The target is an ABM domain-containing protein from Entotheonella.

Target sequence: MAVRIIVTMDAVPGKRDALAEAFNAICPEVEQEPGCQQYEMHQSLAHPNRLVLLEKWDDEASLKVHQERMSERRANGFNADDYRAERWVERFVD

Starting nanobody, numbered sequentially along the chain: QVQLQESGGGLVQAGGSLRLSCAASGSFLSISEAGWYRQAPGKQRELVAHSLDEDFKNYADSVKGRFTISRDNAKNTVYLQMNSLKPEDTAVYYCNATLQLSERKFRAYWGQGTQVTVSS

Every structure and binding outcome described here was computed, and none was measured.

## Variant 1: Phe106Gln

Phe106Gln, in the nanobody's CDR3, left predicted binding about the same. Glutamine gave up packing on target Val89 but packed and hydrogen-bonded with target Arg87. The backbone hydrogen bond to Arg87, a strand residue, survived the change of side chain. The starting design remained the template, the best design so far.

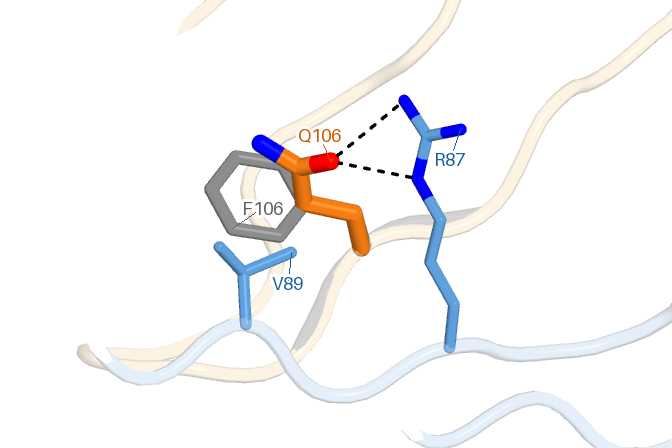
Phe106Gln beside target Arg87 and Val89, with the old side chain gray, the new one orange and target residues blue. Dashes in these pictures mark polar contacts in a single prediction; the discussion ignores those that don't recur across predictions.

## Variant 2: Phe56Met/Arg107Ala

Computed binding fell sharply with Phe56Met/Arg107Ala. In CDR2, methionine lay against Lys64 and Glu68 of a target helix instead of Glu68 and Ser71, and the binder's His50 and Leu52 also lost packing. In CDR3, alanine gave up arginine's salt bridge to target Glu86. Either edit could have been responsible, and both were dropped.

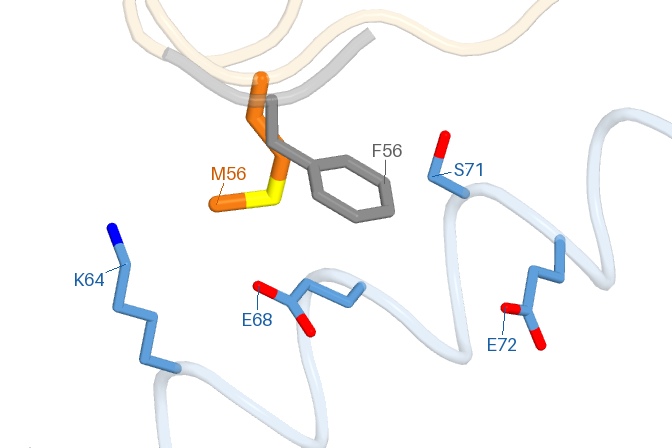
Phe56Met with target Lys64, Glu68, Ser71 and Glu72.

## Variant 3: Arg104Lys

Arg104Lys made no clear difference to predicted binding. Also long and positively charged, lysine reproduced this CDR3 residue's salt bridge to target Glu90 and its backbone hydrogen bond to Val89. The template kept arginine.

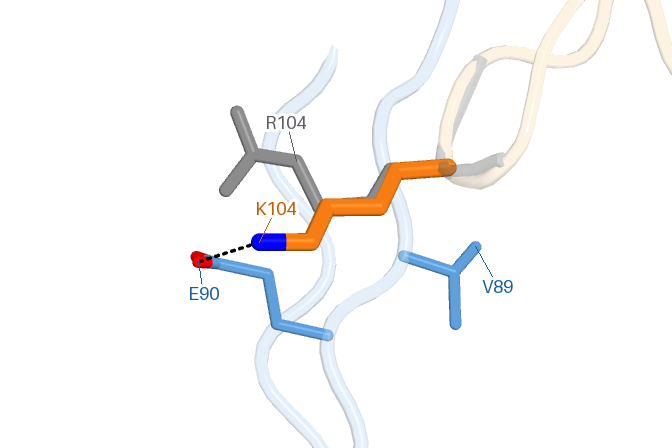
Arg104Lys with target Val89 and Glu90.

## Variant 4: Thr98Tyr/Leu101Val

The CDR3 pair Thr98Tyr/Leu101Val was predicted to impair binding and was discarded. Threonine had only grazed the target, whereas tyrosine hydrogen-bonded to its Asp81, Arg84 and Arg87. Neither side chain at binder position 101 made lasting contact. The added bonds did not explain the decline, a reminder that more contacts need not mean a better design.

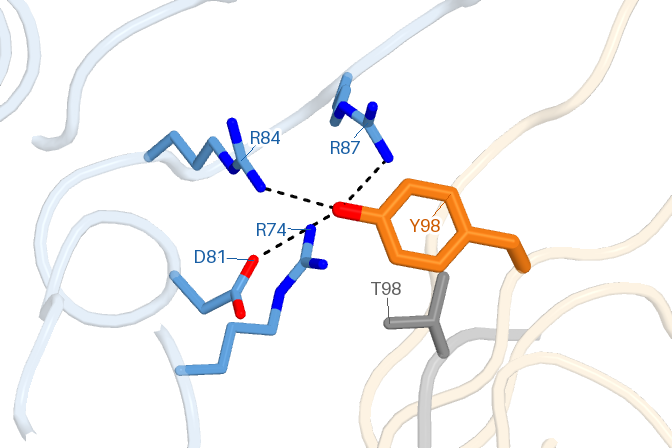
Thr98Tyr among target Arg74, Asp81, Arg84 and Arg87.

## Variant 5: Arg104Ile

With Arg104Ile, computed binding held level. Isoleucine lost the salt bridge to target Glu90 but packed along Trp88, Val89 and Glu90 and kept the backbone bond to Val89. Together with the lysine result, this suggested that the charge was dispensable. The template was unchanged.

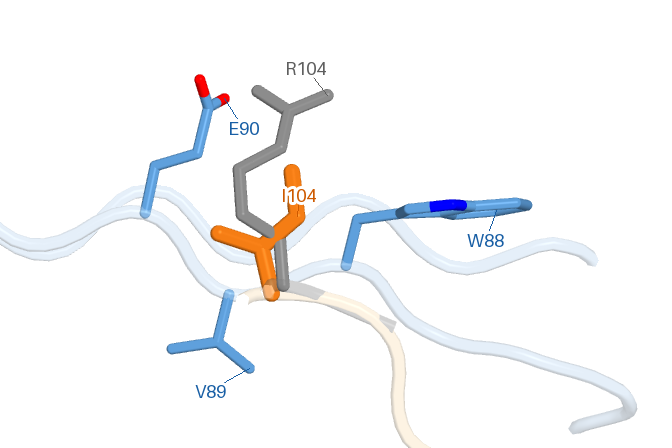
Arg104Ile against target Trp88, Val89 and Glu90.

## Variant 6: Phe56Thr/Ala108Ile

Phe56Thr/Ala108Ile was predicted to bind worse and was set aside. The small threonine still touched target Glu68 but no longer Ser71. In CDR3, alanine had rested on target Asp81, while isoleucine found no steady partner. Both positions lost packing, so neither could be singled out.

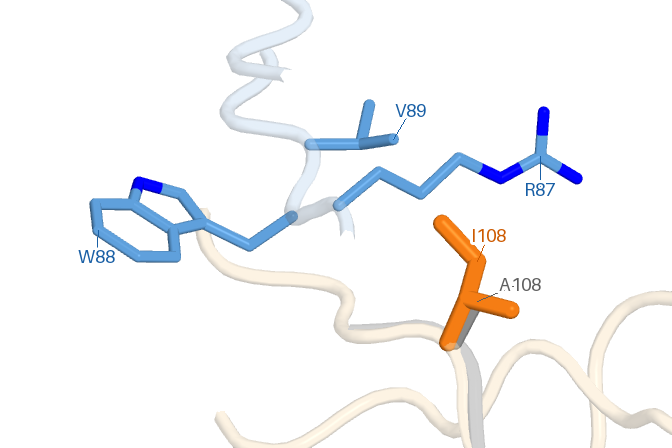
Ala108Ile near target Arg87, Trp88 and Val89, with the old binder overlaid on the new pose.

## Variant 7: Leu52Met

Leu52Met, in CDR2, neither raised nor lowered computed binding appreciably. Leucine had packed on Gln67 and Glu68 of the target helix, and methionine covered Gln67 and Ser71. A flexible hydrophobic side chain of similar size apparently served as well, and leucine stayed.

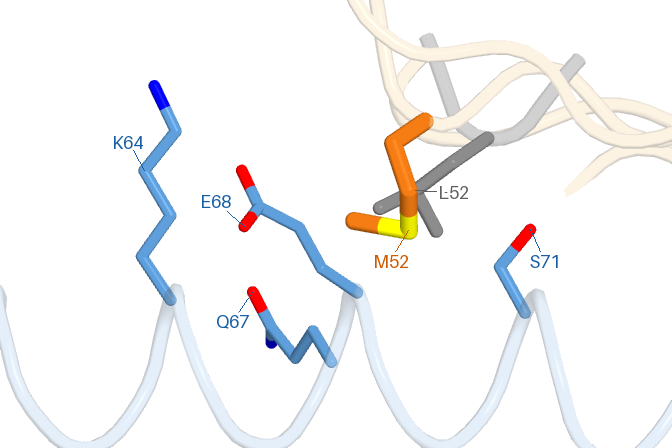
Leu52Met with target Lys64, Gln67, Glu68 and Ser71.

## Variant 8: His50Ser

Predicted binding was essentially unchanged by His50Ser. Serine preserved this CDR2 position's hydrogen bond to target Ser71 but lost the ring's packing on Ser71 and Arg74. A small polar group seemed sufficient, though the template retained histidine.

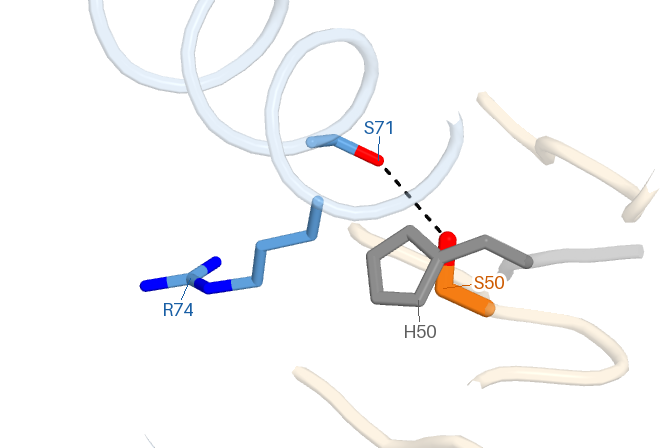
His50Ser facing target Ser71 and Arg74.

## Variant 9: Glu33Tyr

Glu33Tyr, in CDR1, was predicted to destabilize the complex severely. Glutamate had formed a salt bridge with Arg74 on the target helix. Tyrosine still hydrogen-bonded to that arginine and packed against it, but offered no opposing charge. The lost charge pairing, perhaps compounded by the ring's bulk, was the likely cause. Glutamate stayed.

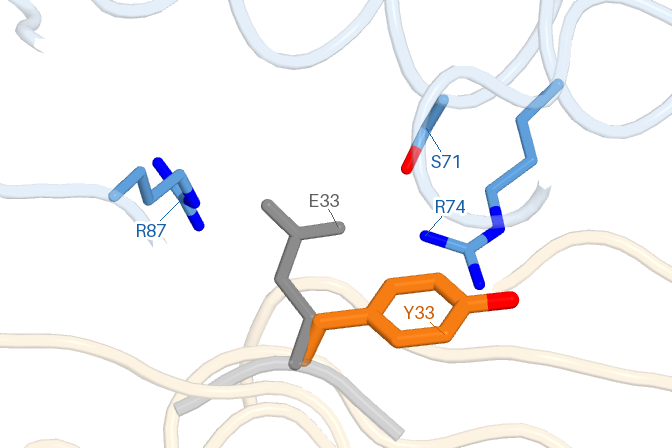
Glu33Tyr with target Ser71, Arg74 and Arg87.

## Variant 10: Leu52Ser

Leu52Ser was predicted to bind far worse and was rejected. Serine lost leucine's hold on target Gln67 and Glu68. Nearby, binder Asp53 lost its salt bridge to target Lys64, and binder Phe56 came off target Ser71. Leucine's bulk probably helped seat the whole CDR2 loop on the helix.

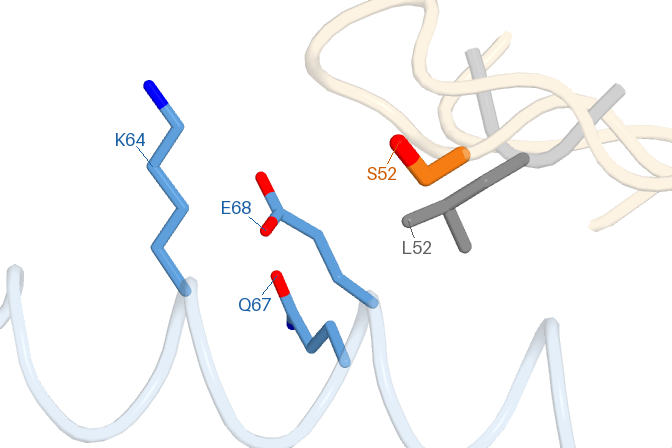
Leu52Ser with target Lys64, Gln67 and Glu68.

## Variant 11: Asp55Thr/Phe106Tyr

Asp55Thr/Phe106Tyr was predicted to improve binding and became the template. Tyrosine kept the backbone bond to target Arg87 and the packing on Val89, and added packing on Arg87. Binder position 55, in CDR2, had no steady target contact before or after, although removing a negative charge could have acted indirectly. The gain could not be assigned to either edit.

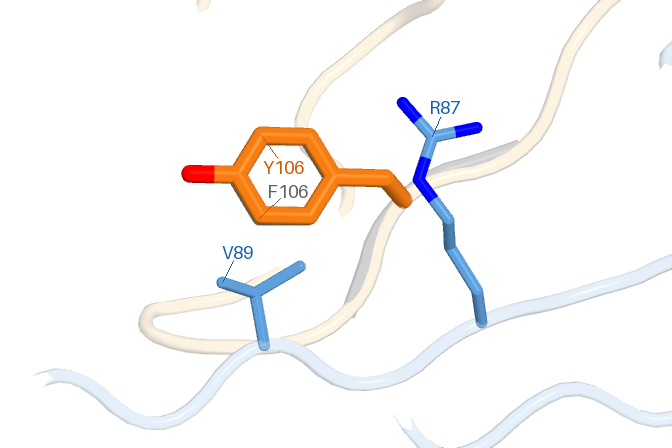
Phe106Tyr with target Arg87 and Val89.

## Variant 12: Tyr106Asn

Tyr106Asn was predicted to bind about as well as the new template. The ring's packing disappeared and the pose shifted: this residue's backbone bond moved from target Arg87 to Val89, which binder Arg104 released. CDR3 thus seemed able to pair with the target strand in more than one alignment. Tyrosine was retained.

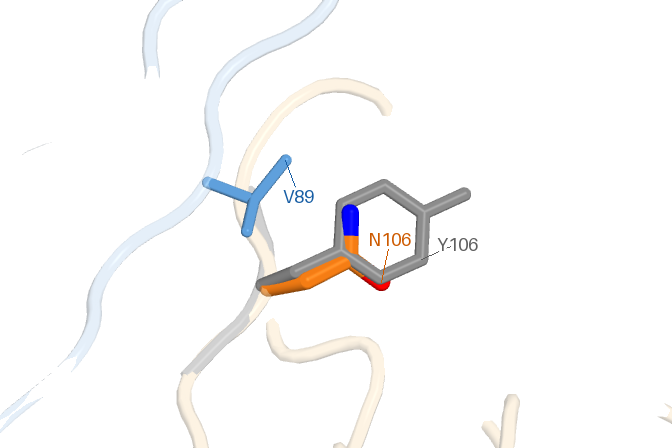
Tyr106Asn beside target Val89, with the old binder overlaid on the new pose.

## Variant 13: Arg107Asn

Computed binding stayed much the same with Arg107Asn, which was not adopted. Asparagine traded the salt bridge to target Glu86 for packing on Trp88. The pose shifted, and the binder's framework Tyr37 switched its hydrogen bond from target Arg74 to Asp81. The Glu86 bridge appeared replaceable, so its loss alone might not explain variant 2.

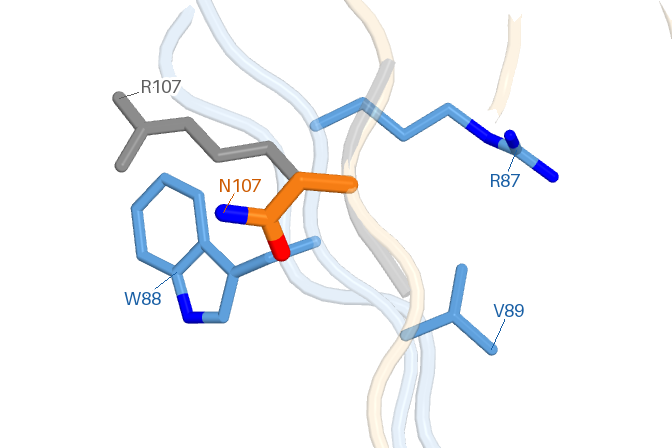
Arg107Asn near target Arg87, Trp88 and Val89, with the old binder overlaid on the new pose.

## Variant 14: Asn58Thr/Tyr106Phe

Asn58Thr/Tyr106Phe had no evident effect on predicted binding, and the template stood. In CDR2, threonine kept asparagine's packing on target Glu72 and added a hydrogen bond to Ser71. Phenylalanine matched tyrosine's contacts with target Arg87 and Val89. This hinted that the tyrosine hydroxyl mattered little, although the threonine could have masked a loss.

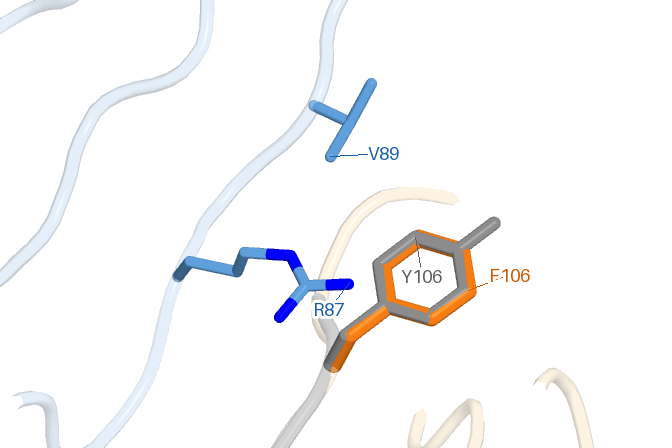
Tyr106Phe with target Arg87 and Val89.

## Variant 15: Leu52Tyr

Leu52Tyr was predicted to impair binding, so leucine remained. The ring packed on target Gln67 but not Glu68, and the pose shifted, taking binder Arg104 off target Val89 and Glu90. With methionine tolerated and serine strongly disfavored, the site seemed to suit a medium-sized hydrophobic residue.

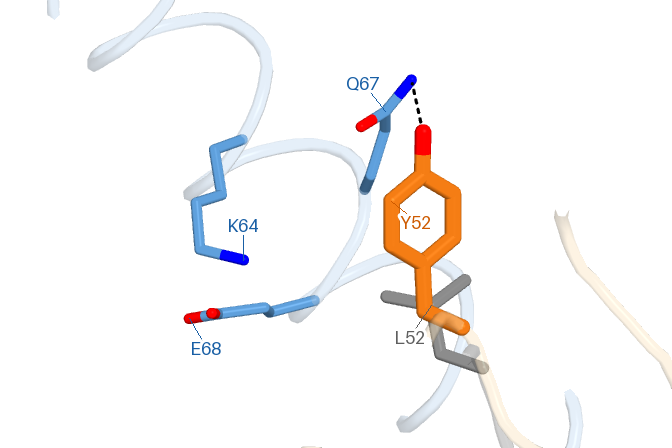
Leu52Tyr with target Lys64, Gln67 and Glu68.

## Variant 16: Phe56Trp

Phe56Trp left computed binding roughly where it was and was not kept. Tryptophan preserved the packing on target Glu68 and Ser71 and added a hydrogen bond to Glu68. Both variants lacking a ring here had fared worse, consistent with an aromatic preference, but each had carried a second edit.

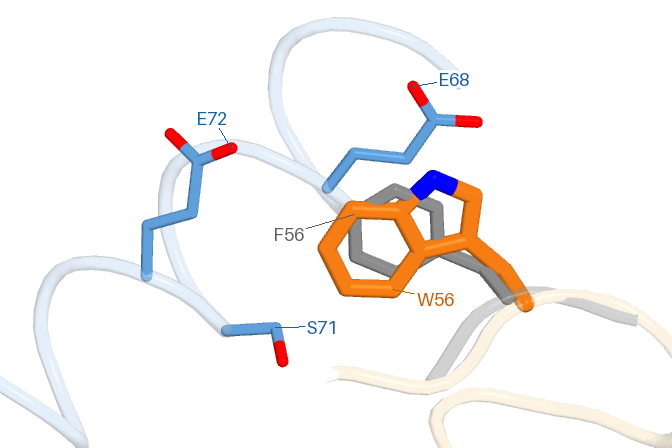
Phe56Trp against target Glu68, Ser71 and Glu72.

## Variant 17: Ala108Glu

Computed binding went up with Ala108Glu, which was carried forward. Where alanine had only packed on target Asp81, glutamate formed a salt bridge with Arg84, in a target loop, and both packed on Arg87 and bonded to its backbone. CDR3 slid along the strand, so that binder Tyr106 paired with target Val89 and binder Arg104 with target Arg91. Earlier shifts had brought no gain, suggesting that the new charge pair helped anchor this arrangement.

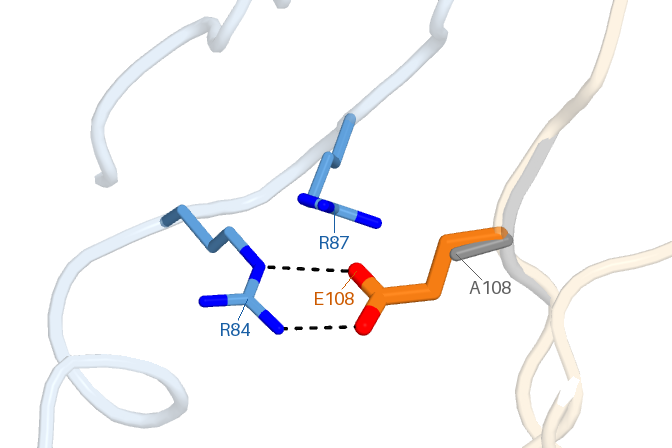
Ala108Glu with target Arg84 and Arg87, with the old binder overlaid on the new pose.

## What the target wants

The best design carried Asp55Thr/Phe106Tyr/Ala108Glu. It was predicted to bind better than the starting nanobody, with a confidently modelled interface.

Final sequence: QVQLQESGGGLVQAGGSLRLSCAASGSFLSISEAGWYRQAPGKQRELVAHSLDETFKNYADSVKGRFTISRDNAKNTVYLQMNSLKPEDTAVYYCNATLQLSERKYREYWGQGTQVTVSS

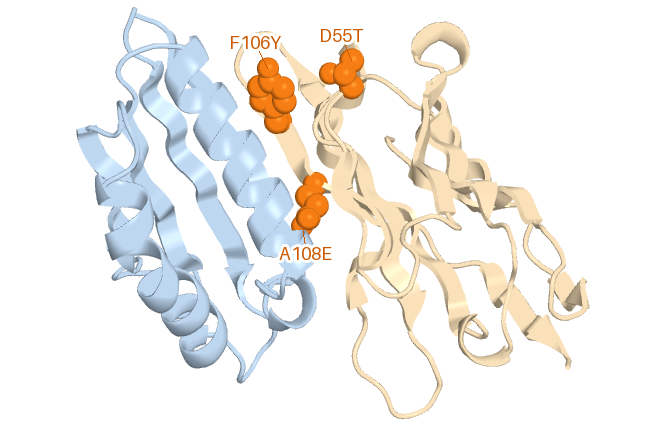
The whole final complex, with the target pale blue, the binder pale orange and side chains that differ from the start as orange spheres.

Along the target helix, the predictions favored a negative charge at binder position 33, opposite target Arg74, and a medium-sized hydrophobic side chain at 52, against Gln67 and Glu68. Less certainly, they favored an aromatic ring at 56. Histidine or serine at 50 supplied a hydrogen bond to target Ser71, and binder Asp53 paired with target Lys64, although that position was never varied.

Along the target strand, they favored backbone pairing by CDR3, with glutamate at binder position 108 reaching target Arg84. Binder positions 104, 106 and 107 each tolerated quite different side chains.

The clearest edits to avoid were tyrosine at 33 and serine or tyrosine at 52. The predictions also disfavored Phe56Met/Arg107Ala, Phe56Thr/Ala108Ile and Thr98Tyr/Leu101Val, but only as pairs.